# Reading a Binding Interface One Mutation at a Time: A Minibinder on a Transposase

The target is a transposase from Lentimicrobium, shown here as a sequence that may be only one of its domains. The binder is a minibinder, a small designed protein of 89 residues.

Target sequence: MLAPFHFVRFKSSVINGGSLLHPESIEIDETFVTLRKKRGPFSGMKSISIPILNVINVEVSPKATGADILIESFAKRQIEGRGFSPSAARKIERLLREYAPRCR

Starting binder sequence: QSLRIYKFFYEDFKDFRDYVIEKLGGGDDDEEDQQLIQDIEQVIQQTQQQIQQAEQEGDDEEDEEAEEQGKQIFRRLNREYVARLAARQ

Every structure and every verdict below comes from computation, not from a measured affinity.

The starting design lays two of its helices, the first and the third, against the target. The surface they meet is mostly strand and loop, with a short helical stretch at target Leu53 and Asn54. From helix 1, binder Phe8 lies on target Arg77, Asp12 touches Pro51 and hydrogen-bonds to Asn54, and Asp15 forms a salt bridge with Arg102. Phe16 and Tyr19 cover Leu53. From helix 3, Glu64 and Glu67 reach target Ser47, Ser49 and Arg77, Lys71 reaches Thr34 and Ser49, Phe74 sits over Thr31, Phe32 and Pro51, Arg75 pairs with Asp29, and Asn78 rests on Thr31.

In each problem one mutation is made in the parent, the best design so far. The parent changes only when a variant is predicted to beat it.

## 1. R75F

Would you say that the R75F variant is predicted to bind the target more tightly or more loosely than the parent, here the starting design?

Much more loosely, according to the prediction. In the parent, Arg75 on helix 3 forms a salt bridge with target Asp29 and lies against Thr31 and Phe32. With Phe75 the model finds no placement of the binder it can trust, so there are no new contacts to read. A likely reason is charge: phenylalanine could still touch Phe32, but it cannot pair with an acidic Asp29. The parent stays as it is.

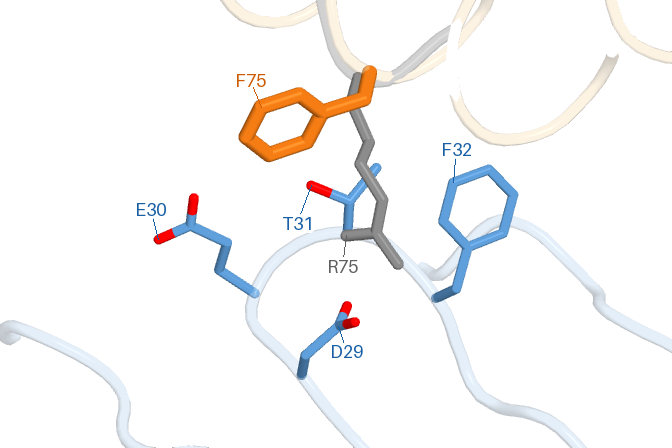
Close-up of R75F, with the old side chain in gray, the new one in orange and target residues Asp29, Glu30, Thr31 and Phe32 in blue. Each close-up shows one of several predicted models, with close polar atoms joined by dashes; the text counts only contacts that most of the models share.

## 2. R75Q

Is R75Q predicted to be good or bad for binding?

Bad, and by a large margin in the prediction. The same arginine is replaced, this time by a polar side chain. Glutamine can form hydrogen bonds but carries no charge, so the salt bridge with target Asp29 cannot be kept. Again no dependable pose emerges. Since an aromatic and a neutral polar residue both fail here, the positive charge is probably what matters. The parent is unchanged.

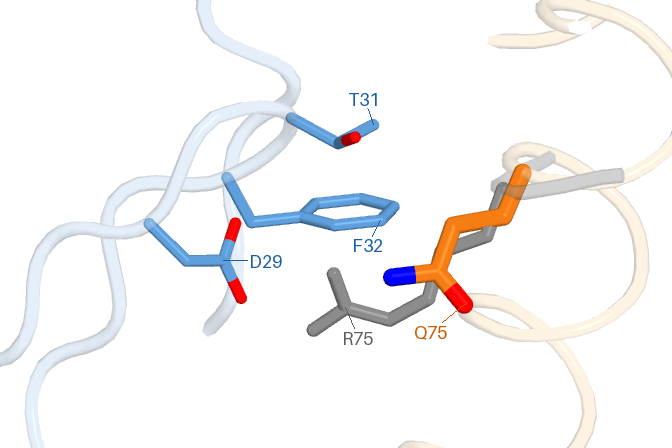
Close-up of R75Q, showing target residues Asp29, Thr31 and Phe32.

## 3. F74I

What is predicted to happen to binding when the binder carries F74I?

Binding probably deteriorates, and severely. Binder Phe74, next to Arg75 on helix 3, covers target Thr31, Phe32 and Pro51 in the parent. Isoleucine is also hydrophobic, yet the variant's position on the target cannot be modelled with confidence. The inference is that greasiness alone is not enough and that a flat aromatic ring suits Phe32 and Pro51 better than a branched aliphatic chain. Phe74 remains in the parent.

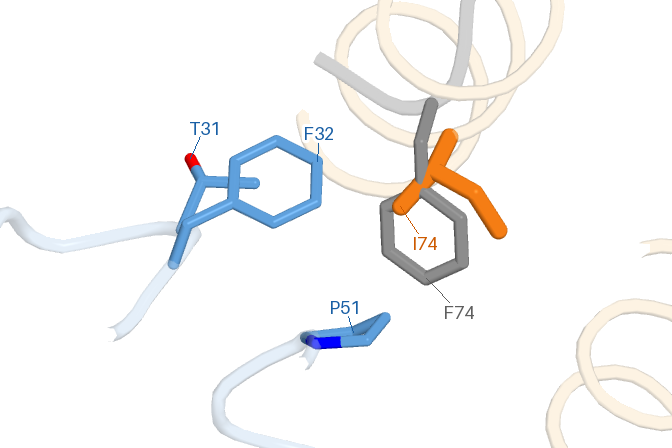
Close-up of F74I, showing target residues Thr31, Phe32 and Pro51.

## 4. K71Y

Is the K71Y variant predicted to bind the target less or more avidly than the parent?

Far less avidly, by the model's reckoning. Lys71, one helical turn before Phe74, does several jobs in the parent: it lies along target Phe32 and Ser49 and hydrogen-bonds to Thr34 and Ser49, even though the like-charged Arg36 is close by. Tyrosine removes the repulsion but also replaces a slim, flexible chain with a bulky ring, and the predicted complex loses its definition. Size and shape may be the trouble. Lys71 stays.

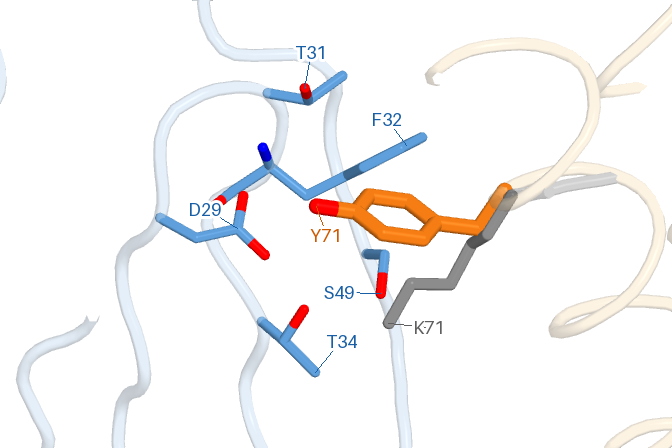
Close-up of K71Y, the variant laid onto the earlier design's pose, showing target residues Asp29, Phe32, Thr31, Thr34 and Ser49.

## 5. E11K

Does the E11K variant bind more tightly or more loosely than the parent, as far as the model can tell?

More loosely, it predicts, though the loss is not among the largest. Glu11 sits on helix 1 at the edge of the interface, with only a fleeting contact to target Ala75. The mutation reverses its charge, and the model cannot settle on a reliable pose. So slight a contact does not explain the result, and the cause is best left open. The parent keeps Glu11.

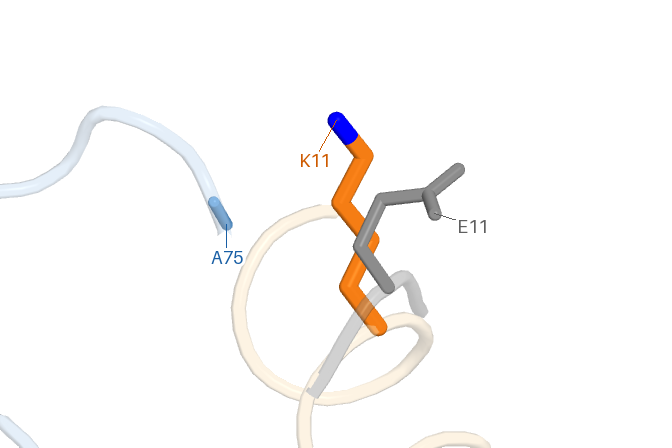
Close-up of E11K, showing target residue Ala75.

## 6. Y19F

Good or bad for predicted binding: Y19F?

Bad, and the predicted drop is large. Tyr19, on helix 1, rests on target Leu53 and Arg102 in the parent. Phenylalanine keeps the ring and removes only the hydroxyl group, yet the binder no longer has a convincing modelled position. The hydroxyl is evidently the difference, but the parent's contacts show no hydrogen bond from it to the target, so they do not say why it matters. Tyr19 is retained.

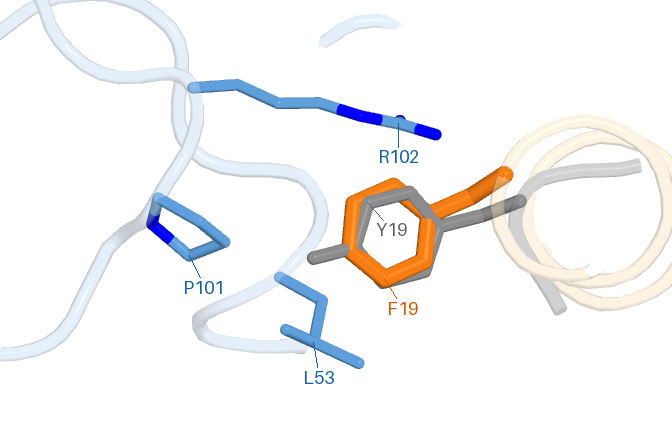
Close-up of Y19F, showing target residues Leu53, Pro101 and Arg102.

## 7. F8E

What does the model expect of binding when the binder carries F8E?

Binding probably improves. Phe8, on helix 1, only lies against target Arg77 in the parent. Glu8 still lies there, and it adds a salt bridge to Arg77 as well as a hydrogen bond from its own backbone. An acidic side chain plausibly suits a basic arginine better than a neutral ring does.

The neighbors shift too. Asp12 gains a salt bridge with Arg77, while Glu67 gives up its own bridge to that arginine and pairs with target Arg36 instead. Glu67 also exchanges a hydrogen bond to the backbone of Ser49 for one to Ser47, and Lys71 no longer lies against Ser49. F8E is carried forward, so the parent now has Glu8.

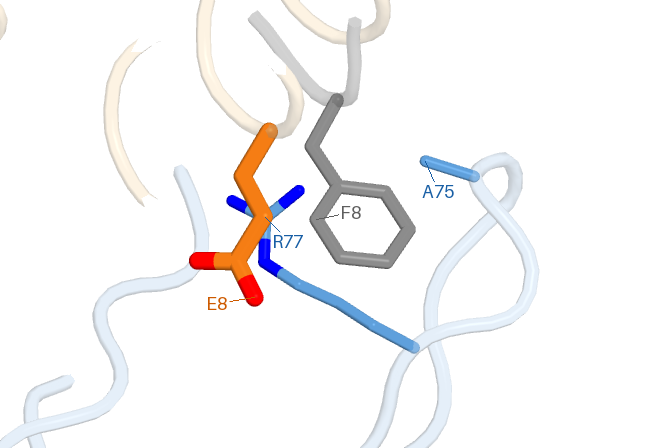
Close-up of F8E, showing target residues Ala75 and Arg77.

## 8. K71Y, now beside Glu8

Is K71Y, made in the new parent, predicted to bind less or more avidly than that parent?

Much less avidly, in the model's estimate. Lys71 still touches target Phe32 and hydrogen-bonds to Thr34 and Ser49 here, with Arg36 nearby. Tyrosine once more leaves the complex without a believable pose. The changed surroundings do not rescue it, which fits the idea that a bulky ring is a poor substitute for lysine's slim chain. The parent keeps Lys71.

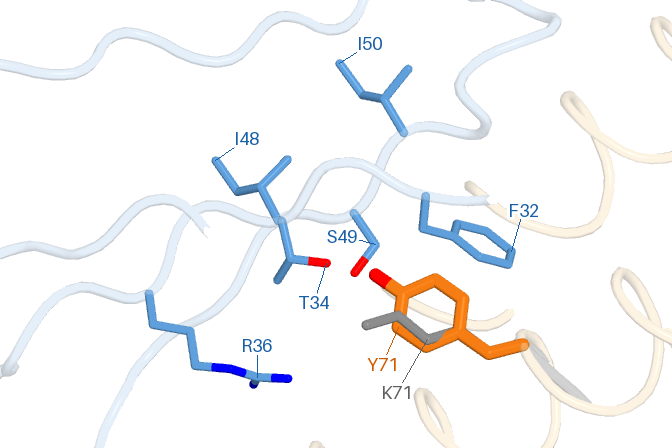
Close-up of K71Y, the variant laid onto the earlier design's pose, showing target residues Phe32, Thr34, Arg36, Ile48, Ser49 and Ile50.

## 9. K71R

Would the K71R variant be expected to bind the target more tightly or more loosely than the parent?

Far more loosely, the prediction says. This is the conservative swap on paper, since arginine keeps the positive charge and can still hydrogen-bond to residues such as target Thr34 and Ser49. Even so, the modelled pose is not dependable. Arginine's larger head group may fit badly in a site that already lies close to target Arg36. Positive charge alone, then, does not satisfy this position, and lysine stays.

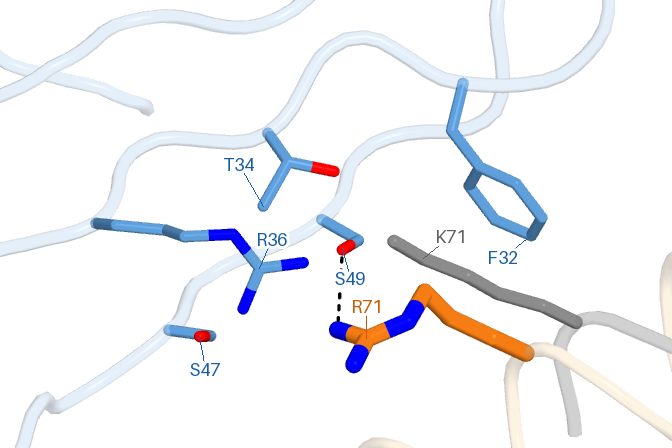
Close-up of K71R, showing target residues Phe32, Thr34, Arg36, Ser47 and Ser49.

## 10. E8V

Is E8V good or bad for binding, by prediction?

Bad, with a large predicted loss. Here the variant does have a readable interface. Val8 still lies against target Arg77, but both the salt bridge and the backbone hydrogen bond that Glu8 makes to that arginine are gone. Elsewhere, Glu67 loses its salt bridge with Arg36, and Lys71 regains contact with Ser49. The likely reason is the missing negative charge: touching Arg77 is not as good as pairing with it. Glu8 remains in the parent.

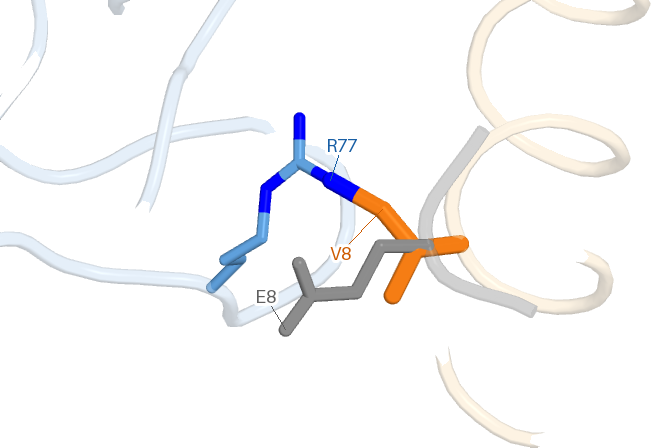
Close-up of E8V, showing target residue Arg77.

## 11. K71Q

What probably happens to binding when the binder carries K71Q?

It probably deteriorates, and greatly. Glutamine is polar and uncharged, so it could in principle hydrogen-bond to target Thr34 or Ser49 while easing the repulsion from Arg36. The model nevertheless finds no trustworthy arrangement. Glutamine is shorter than lysine and lacks its charge, and either difference could be responsible. The parent does not change.

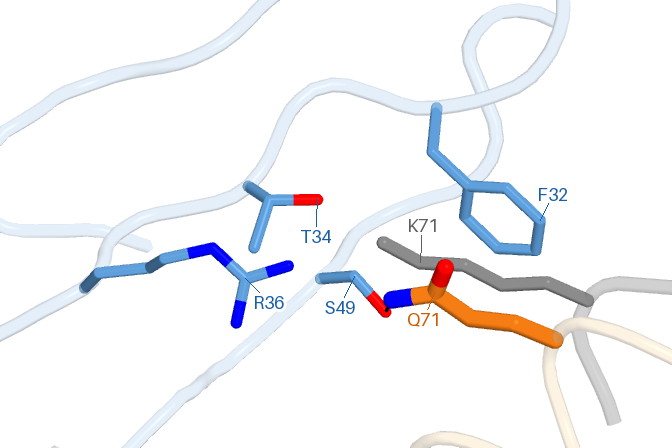
Close-up of K71Q, showing target residues Phe32, Thr34, Arg36 and Ser49.

## 12. D12S

Is the D12S variant predicted to bind less or more avidly than the parent?

Far less avidly, according to the computation. In the parent, Asp12 on helix 1 touches target Pro51, hydrogen-bonds to Asn54 and forms a salt bridge with Arg77. Serine is small and polar but has no charge, so it cannot hold that salt bridge, and the binder's placement becomes uncertain. Loss of the negative charge is the simplest explanation. Asp12 is kept.

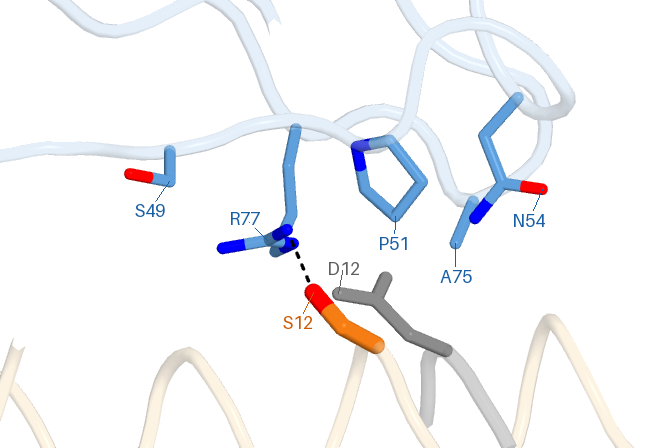
Close-up of D12S, showing target residues Ser49, Pro51, Asn54, Ala75 and Arg77.

## 13. V82M

Does V82M make the modelled binding tighter or looser than the parent's?

Neither; the variant is predicted to bind about as well. Val82 lies further along helix 3 and has no steady contact with the target, and Met82 has none either. Exchanging one hydrophobic side chain for another outside the interface would be expected to change little. With no gain to carry forward, the parent keeps Val82.

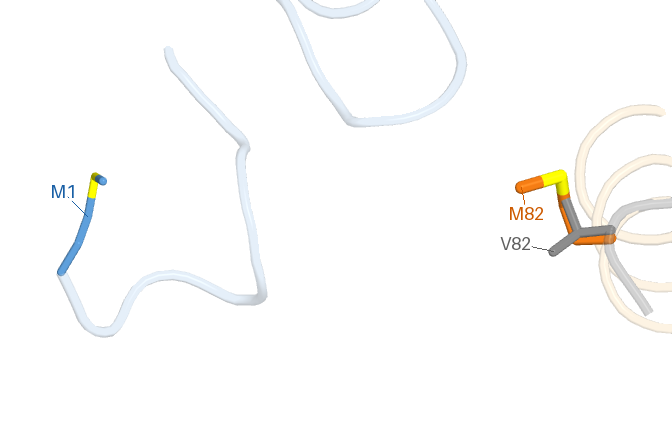
Close-up of V82M, showing target residue Met1.

## 14. N78W

Good or bad for binding, in the model's view: N78W?

Good, it predicts. Asn78, on helix 3, has no lasting contact with the target in the present parent, whereas Trp78 lies on target Thr31. A large aromatic surface probably covers this spot better than a small polar side chain.

Other contacts move at the same time. Binder Arg79 gains a salt bridge with target Glu30, binder Phe74 leaves Thr31, and Arg75 leaves Phe32. N78W joins F8E in the parent.

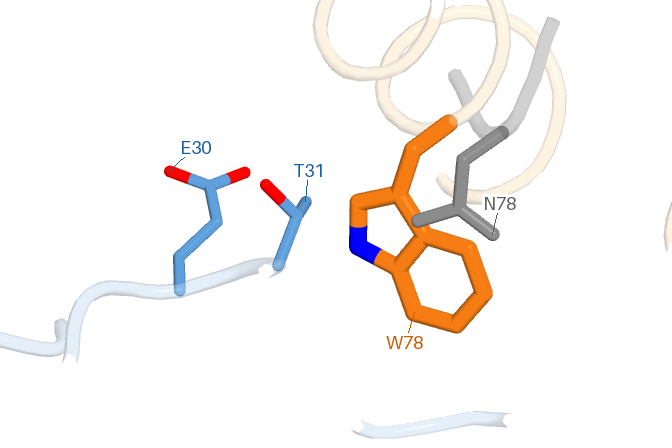
Close-up of N78W, showing target residues Glu30 and Thr31.

## 15. K71M

What is the predicted effect on binding when the binder carries K71M?

Binding probably deteriorates, again by a wide margin. Methionine is a long, flexible, hydrophobic side chain that could still lie along target Phe32. It cannot replace lysine's hydrogen bonds to Thr34 and Ser49, though, and the model gives no reliable pose. Reach without a polar, charged end seems insufficient here. Lys71 stays in the parent.

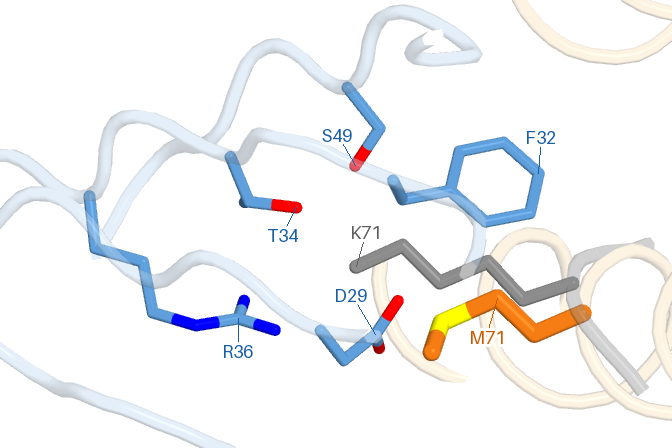
Close-up of K71M, the variant laid onto the earlier design's pose, showing target residues Asp29, Phe32, Thr34, Arg36 and Ser49.

## 16. D12G

Does the model expect the D12G variant to bind the target less or more avidly than the parent?

Much less avidly, it predicts. Glycine has no side chain, so the contact with target Pro51, the hydrogen bond to Asn54 and the salt bridge with Arg77 all lose their source. The complex cannot be placed with confidence. Glycine also tends to loosen helices, which may add to the damage. Asp12 remains.

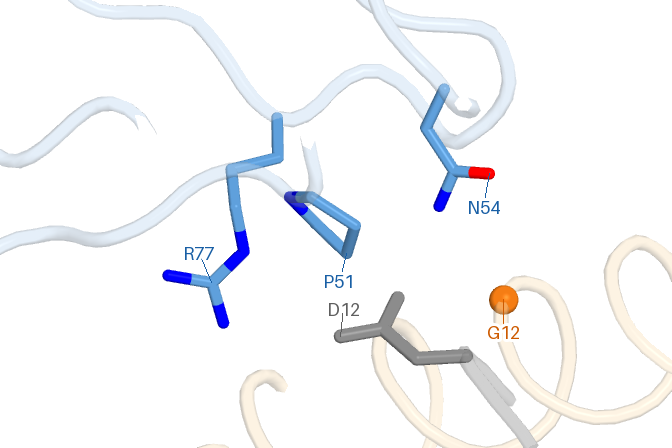
Close-up of D12G, showing target residues Pro51, Asn54 and Arg77.

## 17. D15V

Is the D15V variant predicted to hold the target more tightly or more loosely than the parent?

More loosely, by prediction, though not as drastically as many others. Asp15, on helix 1, forms a salt bridge with target Arg102. Val15 instead lies against target Asn54 and target Phe74. On helix 3, binder Phe74 regains Thr31 and Arg75 regains Phe32, but Trp78 loses Thr31. The new hydrophobic contacts apparently do not make up for the lost charge pairing. Asp15 is kept.

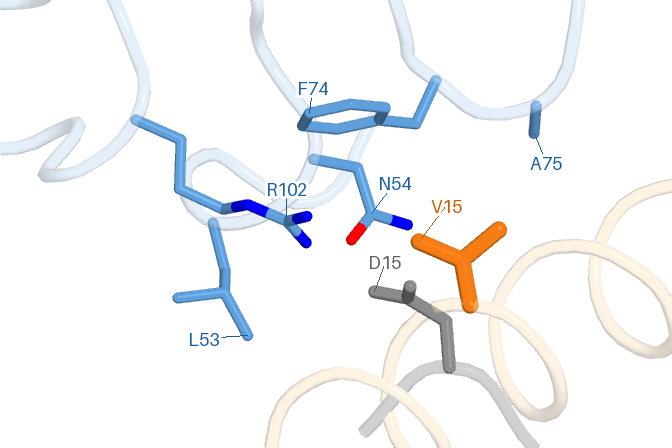
Close-up of D15V, showing target residues Leu53, Asn54, Phe74, Ala75 and Arg102.

## 18. F74Y

Is F74Y predicted to be good or bad for binding?

Good, says the model. Binder Phe74 lies on target Phe32 and Pro51, and Tyr74 covers the same two residues. The aromatic ring is therefore kept, with a hydroxyl added. The one recorded gain is elsewhere: binder Asp63 forms a salt bridge with target Arg39. Tyr74 itself shows no new contact, so the reason for the improvement stays unclear. F74Y enters the parent.

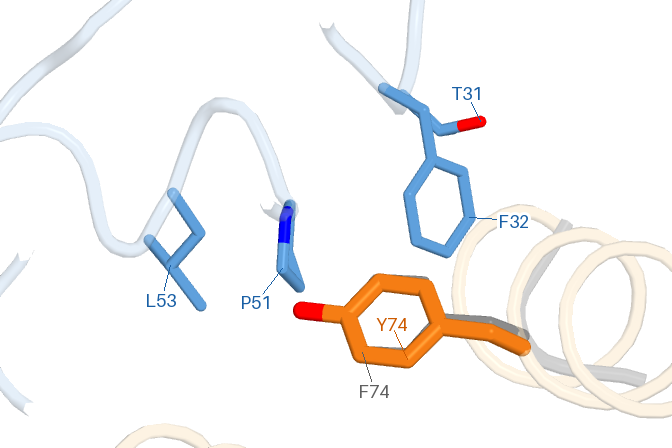
Close-up of F74Y, showing target residues Thr31, Phe32, Pro51 and Leu53.

## The final design

The best design carries F8E, N78W and F74Y together. It is predicted to be far better than the starting design, and its modelled interface is confident.

Final binder sequence: QSLRIYKEFYEDFKDFRDYVIEKLGGGDDDEEDQQLIQDIEQVIQQTQQQIQQAEQEGDDEEDEEAEEQGKQIYRRLWREYVARLAARQ

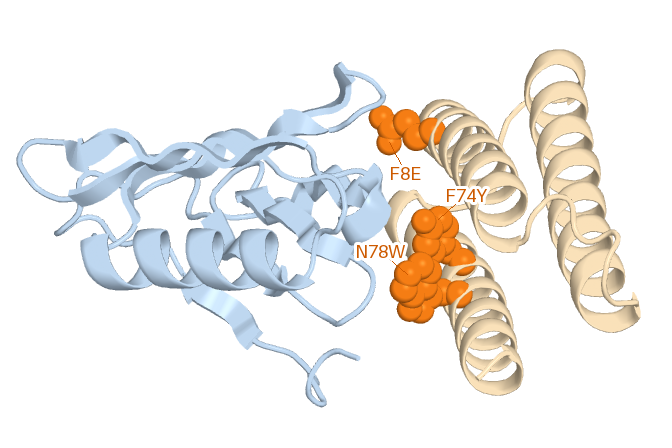
The whole final complex, with the target in pale blue, the binder in pale orange and the side chains that differ from the start as orange spheres.

## What this target wants from a binder

The predictions favor a binder that answers the target's charges with opposite ones. On helix 1, position 8 does best with glutamate facing target Arg77; phenylalanine and valine both rank lower. Position 12 favors aspartate, which serves Pro51, Asn54 and Arg77 at once, and neither serine nor glycine replaces it. Position 15 also favors aspartate, paired with Arg102, over valine. On helix 3, position 75 calls for arginine opposite Asp29.

Between these charges, the predictions favor aromatic cover. Position 74 wants a ring over Phe32 and Pro51, with tyrosine ahead of phenylalanine and isoleucine far behind. Tryptophan at 78 is preferred to asparagine, although other contacts shift with it. Position 19 wants tyrosine specifically, for reasons the contacts do not reveal.

Position 71 is the strictest: tyrosine, arginine, glutamine and methionine all fail in the model, so lysine's combination of slim length and charged end seems to be needed, even near Arg36. What to avoid, then, is trading a paired charge for a neutral side chain, or assuming that a similar residue will do. Position 82, off the interface, tolerates the one swap tried. Phe9, Phe16 and Glu67 also touch the target in the final model, but no mutation tests them, so their importance remains an open question.